# Side-chain replacements in a minibinder against RimM

The target is the ribosome maturation factor RimM from Weeksellaceae, possibly a single domain of it. The site centres on strands that present phenylalanine, isoleucine, valine and proline side chains, bordered by acidic loops and the N-terminus.

Target sequence: MQLEDCYYLGTITKTHGLKGHLIVKLDTDVPEAYNNLESVFININEIPVPFFINECQLYNKDSLRVKFEDTSINSQDLIGTKLYLPLNTLPELKGKQFYYHEVINFSLVDENYQKIGEITEINDNSAQALFIIKLSKNNKFIYIPVINDWIIEVSRNDQYISMTLPEGILDL

Starting binder, 73 residues: SSIIIVEVNGEEVKAYQPKSEERAEELLAHQAKIFSLLKESGAIEELEIDEDSIRAIYESNGKEVEQTIKIVR

A model of the two together, with the target as the first chain:
Amino acid sequence: MQLEDCYYLGTITKTHGLKGHLIVKLDTDVPEAYNNLESVFININEIPVPFFINECQLYNKDSLRVKFEDTSINSQDLIGTKLYLPLNTLPELKGKQFYYHEVINFSLVDENYQKIGEITEINDNSAQALFIIKLSKNNKFIYIPVINDWIIEVSRNDQYISMTLPEGILDL
Amino acid sequence: SSIIIVEVNGEEVKAYQPKSEERAEELLAHQAKIFSLLKESGAIEELEIDEDSIRAIYESNGKEVEQTIKIVR
Repeated sequence: MQLEDCYYLGTITKTHGLKGHLIVKLDTDVPEAYNNLESVFININEIPVPFFINECQLYNKDSLRVKFEDTSINSQDLIGTKLYLPLNTLPELKGKQFYYHEVINFSLVDENYQKIGEITEINDNSAQALFIIKLSKNNKFIYIPVINDWIIEVSRNDQYISMTLPEGILDL
Repeated sequence: SSIIIVEVNGEEVKAYQPKSEERAEELLAHQAKIFSLLKESGAIEELEIDEDSIRAIYESNGKEVEQTIKIVR
């Protein structure tokens, strides 16, 4: 088990109150999925080690208020600690929201559900994320911006994303 | 009283004393479920789950790691 088998959940940013509670700033689009979280991984000497949680509740919509089972640890010593969870425990997203890794190898279809190509990668290195599409008609690769207003539907069951695309985008 | 000990390659890295034997069993069962998911994904190569212990063997940074989580009564 390595760090790439886990995803970053958030970081402990401060203590809260006098009874050992901590605030965890979350890095997630679905913070409500982590209410009542029972454990996290913390890296000790580059090895993920489980830390059990006694109390966990959503705090300020983007954070958790957490108390660990182990009361022998000084809470201030945990400030700045990064928390991880196993990658296969990521909450499922709904509607047009999706994880980038979840849609690799999905079909890209138009508004008439005609297959345009296959999503091979998402380029997330700039302010505008781009689908990298292998076109069905000629096997060439094109870049299509990940723009929510262009997405009609994300179908996880049938593994496609339906989009309305501007004229001529496929000819670039 | 029951103590949960986490060991990595035979060295204790963490210990705690849950408030009851029932709580210790709950925590171990929870972690067994997590490690079972990791075994299914291939992140853990070998997994043994007993009533009072979990033993996992996996590769980390090119080295074999044995992690054990056990209740000591």

All structures and binding effects described here are computed, and none has been measured. Each round alters the working design, meaning the best variant so far, and is judged against it.

Round 1. If I had to sum up the prediction for Arg23Glu in a word, it would be worse. Arg23, on the binder's helix, forms a salt bridge with target Glu69 and a hydrogen bond to the backbone of target Ile53. The glutamate variant has no reliably modelled binding mode. Losing the charge pair is the likely cause, and arginine stays.

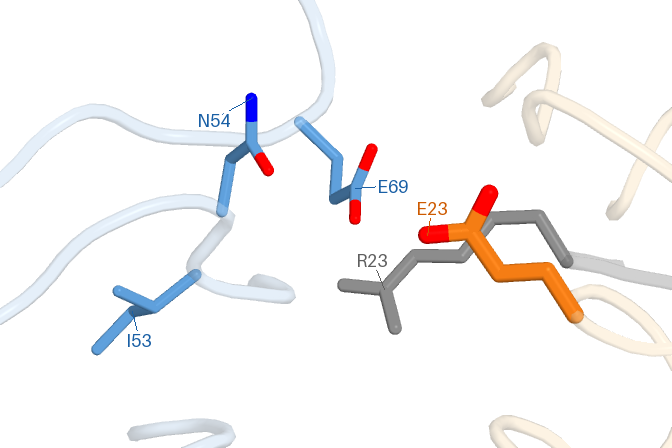
Arg23Glu beside target Ile53, Asn54 and Glu69, with the old side chain gray, the new one orange and target residues blue. Only one of the repeated predictions is pictured each time, with dashes for its possible hydrogen bonds; the text counts only contacts that most of the models share.

Round 2. Ala43Met brings a decline in predicted affinity. This binder loop alanine touches target Met1 and Asp5, and its backbone hydrogen-bonds to that of Met1. The variant cannot be placed with confidence, so I can only suggest that a long side chain suits this spot poorly. Alanine is kept.

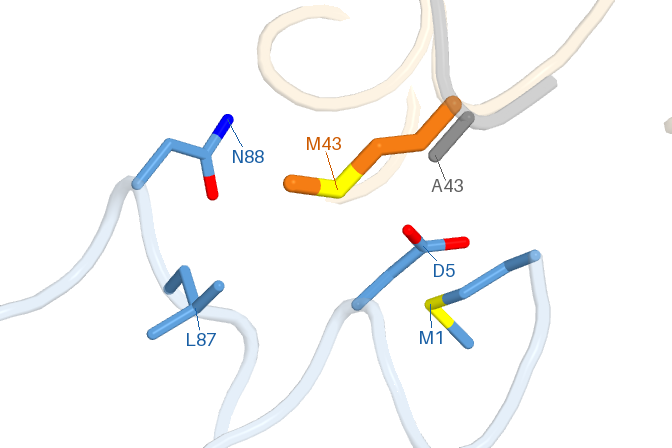
Ala43Met with target Met1, Asp5, Leu87 and Asn88.

Round 3. The Gln31Leu + Tyr58Phe form is predicted to grip the target more tightly. On the helix, Leu31 lies against target Pro50 and Phe52 as glutamine did, but without a polar amide. On strand 4, Phe58 keeps the contact with target Met1 and adds Ile47. Binder Ser60 gains a hydrogen bond to the backbone of target Glu46, while Arg23 loses its bond to target Ile53. Both replacements plausibly suit the nonpolar surface, though this round cannot separate them. Both are carried forward.

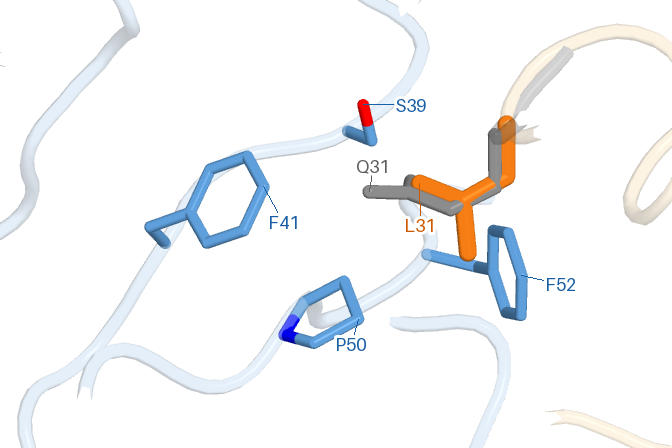
Gln31Leu with target Ser39, Phe41, Pro50 and Phe52.

Round 4. The short verdict on Leu38Tyr is far worse predicted binding. Leu38, on the helix, rests against target Met1 and Pro86, and with tyrosine no convincing complex emerges. A larger, rigid ring with a polar tip probably fits badly there. Leucine stays.

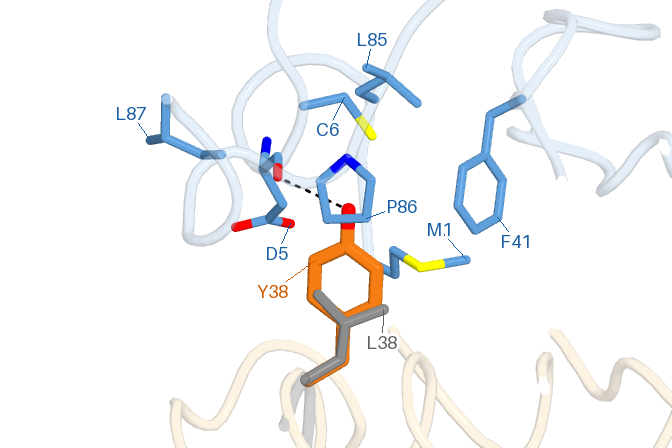
Leu38Tyr among target residues including Met1, Phe41 and Pro86.

Round 5. With Gln67Lys, computed affinity falls far below that of the working design. Gln67, on strand 5, hydrogen-bonds to the backbone of target Pro48. The lysine variant's placement is uncertain, but I suspect a charge is a poor substitute for a neutral amide beside this nonpolar strand. Glutamine is retained.

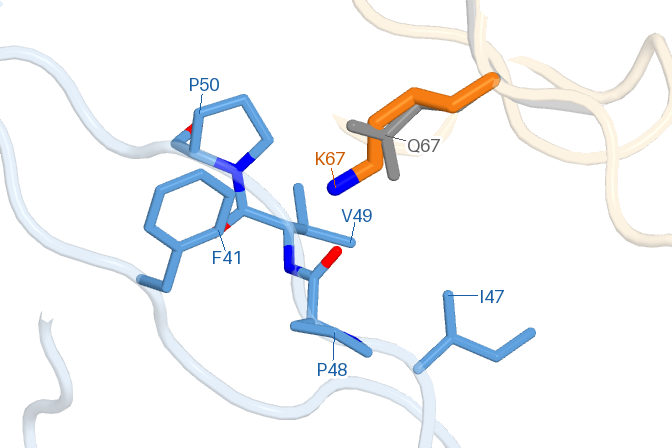
Gln67Lys laid onto the earlier design's pose, with target Phe41, Ile47, Pro48, Val49 and Pro50.

Round 6. The Lys14Leu binder is expected to hold the target more tightly. On strand 2, leucine gives up lysine's salt bridge to target Asp70 but still touches Phe51 and Ile73. Binder Ala15 gains a backbone hydrogen bond to target Thr71. Binder Tyr16 gains a bond to the backbone of target Phe52 and trades contact with Asp70 for Thr71. A better hydrophobic match and these adjustments apparently outweigh the lost charge pair. Leu14 joins the working design.

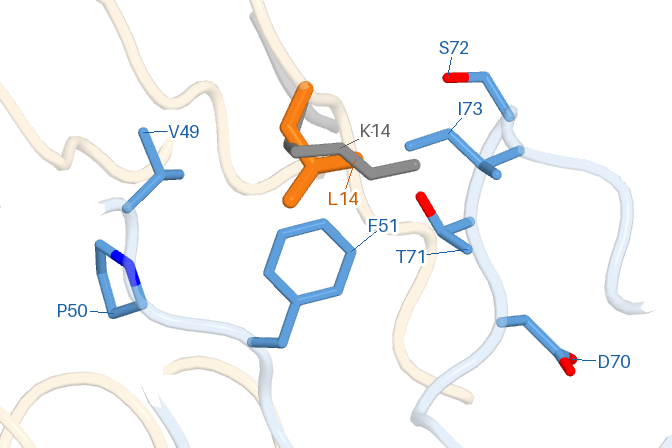
Lys14Leu with target residues including Phe51, Asp70, Thr71 and Ile73.

Round 7. In a word, the prediction for Phe58Tyr is worse. Tyrosine still touches target Met1 but loses Ile47, and the hydrogen bonds gained by binder Ser60 and Ala15 disappear. New contacts from binder Leu14 to target Thr71 and binder His30 to target Glu38 do not appear to compensate. This reversal isolates part of round 3 and suggests that the ring fits better without a hydroxyl. Phe58 stays.

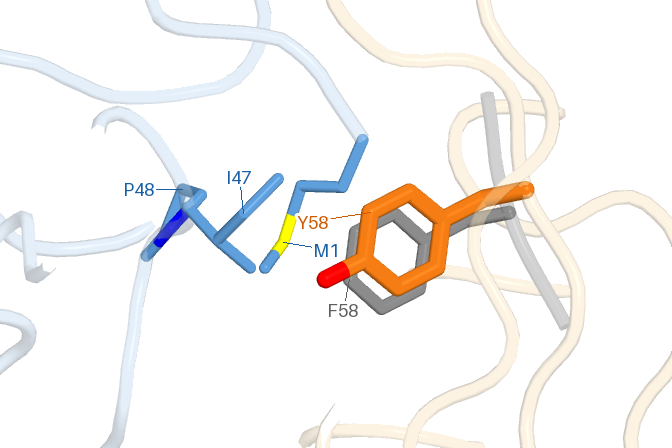
Phe58Tyr with target Met1, Ile47 and Pro48.

Round 8. Ala43Met, tried on the current working design, lowers predicted affinity. Methionine preserves alanine's backbone bond to target Met1 and its contact with Asp5, so the local contacts do not explain the decline. Farther away, binder Ile4, Val13 and Ala15 lose interactions with target Phe52, Val49 and Thr71 respectively, while binder Leu14 and Gln17 gain contacts around Thr71. The extra bulk may shift how the binder sits. Alanine remains.

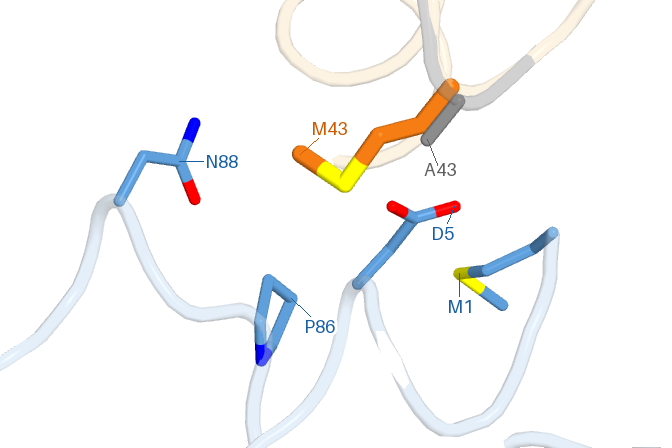
Ala43Met with target Met1, Asp5, Pro86 and Asn88.

Round 9. The Val6Ile form is modelled to grip about as tightly as the working design. On strand 1, valine only grazes target Val49, whereas isoleucine lies against Val49 and Pro50. The added contact brings no clear benefit, for reasons the structure leaves open. Valine is kept.

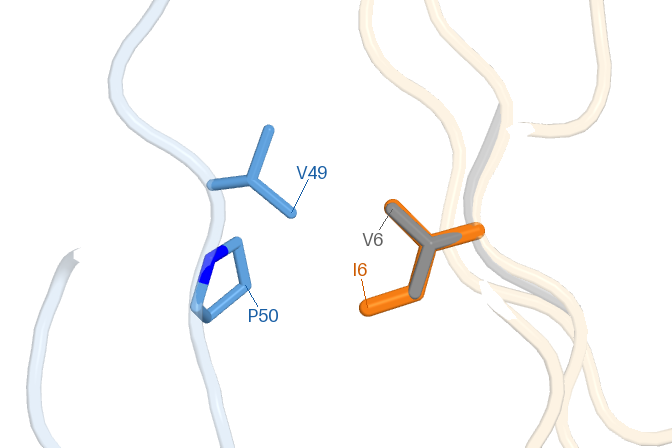
Val6Ile with target Val49 and Pro50.

Round 10. I would sum up the prediction for Ala15Asn + Tyr16Arg as far worse. On strand 2, the Ala15 backbone hydrogen-bonds to target Thr71 and Ser72. Tyr16 bonds to the backbone of target Pro50 and Phe52 and touches Phe51, Phe52, Glu69 and Thr71. The variant yields no dependable bound arrangement. Either replacement could disturb this closely fitted stretch, and neither is carried forward.

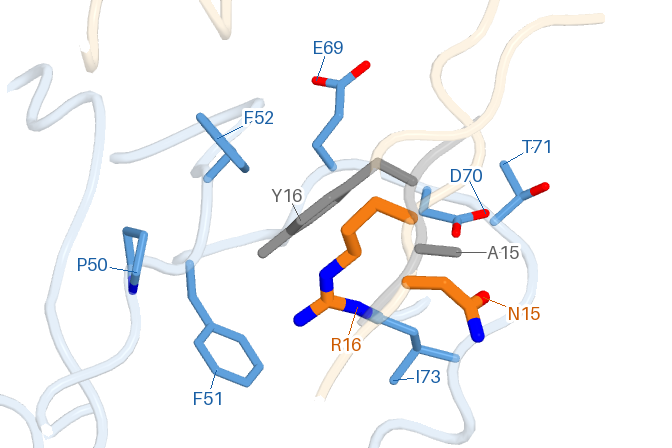
Ala15Asn + Tyr16Arg with target residues including Pro50, Phe52, Glu69 and Thr71.

Round 11. Arg23Val causes a steep decline in computed affinity. Arginine's packing and salt bridge with target Glu69 vanish, and valine makes no lasting contact with the target. Target Thr71 also loses its bond to binder Ala15 and meets Leu14 instead. Together with round 1, this argues for a long, positive side chain here, and Arg23 stays.

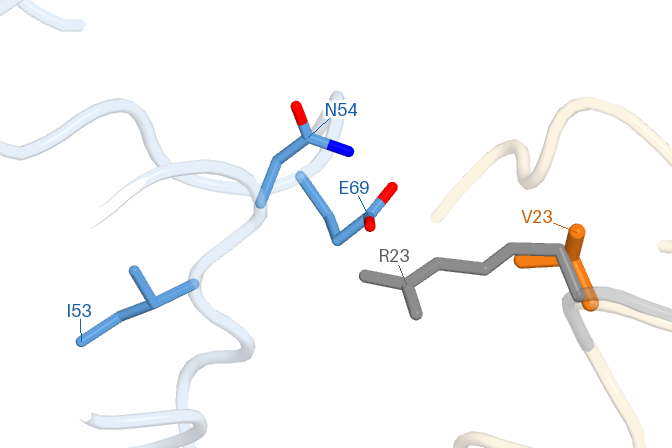
Arg23Val with target Ile53, Asn54 and Glu69.

Round 12. The Asn61Ser binder is predicted to hold on about as well as the working design. The loop asparagine hydrogen-bonds to target Glu46, which serine scarcely reaches. That bond seems to be worth little, perhaps because water can replace it. Asparagine is retained.

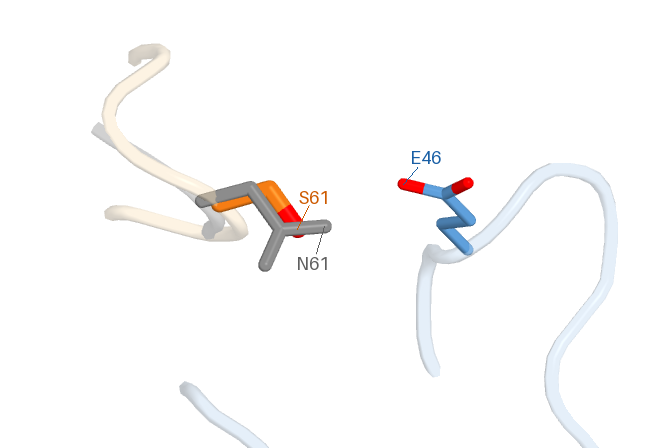
Asn61Ser with target Glu46.

Round 13. My word for the Tyr16Val prediction is better. Valine keeps this strand 2 position against target Phe52, Glu69 and Thr71, while giving up the Phe51 contact and tyrosine's hydrogen bonds to the target backbone. Binder Leu14 picks up target Thr71 as Ala15 loses its bond to it. The contacts offer no clear reason for the gain, though a compact, β-branched residue may settle more easily here. Val16 is carried forward.

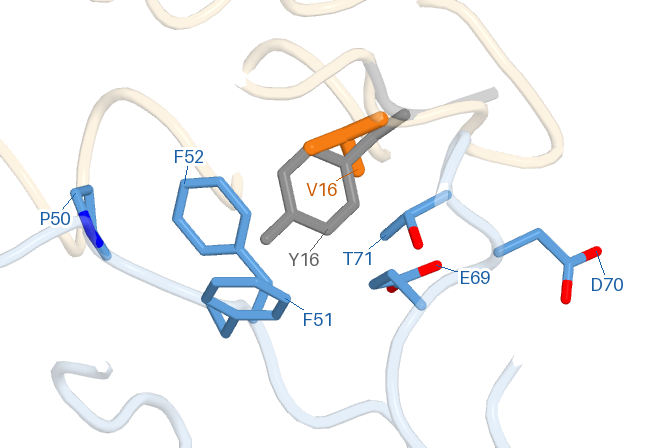
Tyr16Val with target Pro50, Phe51, Phe52, Glu69, Asp70 and Thr71.

Round 14. Ala43Gly shows no real departure from the working design in predicted affinity. Glycine loses the contact with target Asp5 but keeps the backbone bond to Met1, which suggests that the methyl group is dispensable. Alanine stays.

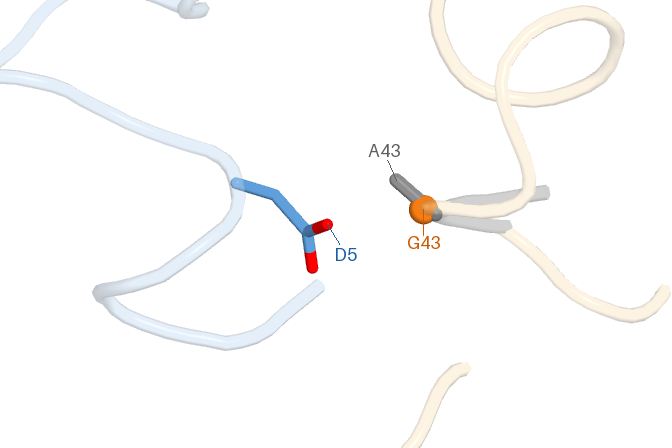
Ala43Gly with target Asp5.

Round 15. The Asn61Tyr form is expected to grip about as tightly as the working design. Tyrosine leans on target Glu46 where asparagine made a hydrogen bond. As with serine, this loop position appears tolerant, and the working design is unchanged.

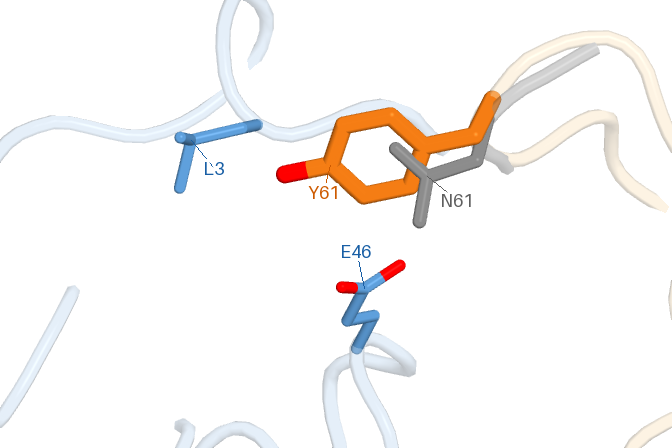
Asn61Tyr with target Leu3 and Glu46.

The best design overall comes from round 13. It carries Lys14Leu + Tyr16Val + Gln31Leu + Tyr58Phe, has a confidently modelled interface, and is predicted to bind far better than the start.

Final sequence: SSIIIVEVNGEEVLAVQPKSEERAEELLAHLAKIFSLLKESGAIEELEIDEDSIRAIFESNGKEVEQTIKIVR

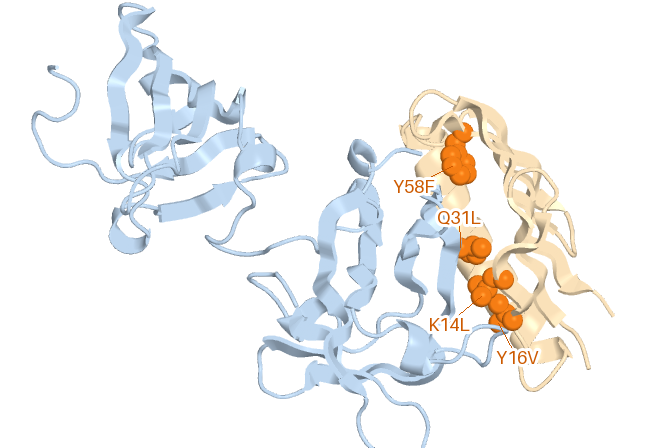
The final complex, with the target pale blue, the binder pale orange and the side chains that differ from the start as orange spheres.

The predictions favor nonpolar side chains of well-matched size over the target's strands: binder Leu14 against target Phe51 and nearby Ile73, Val16 against target Phe52, and Phe58 against target Ile47 and the N-terminal Met1. Binder Leu31, over target Pro50 and Phe52, fits this pattern but was never tested alone. Near the target's N-terminus, they favor leucine at binder position 38 and a small residue, alanine or glycine, at 43.

Among polar side chains, they favor keeping binder Arg23 paired with target Glu69 and binder Gln67 bonded to the backbone of target Pro48. Binder position 61 accepts asparagine, serine or tyrosine, and position 6 takes valine or isoleucine. The changes to avoid, on these predictions, are removing the positive charge at 23, placing lysine at 67, adding bulk at 38 or 43, restoring the hydroxyl at 58, and combining asparagine at 15 with arginine at 16.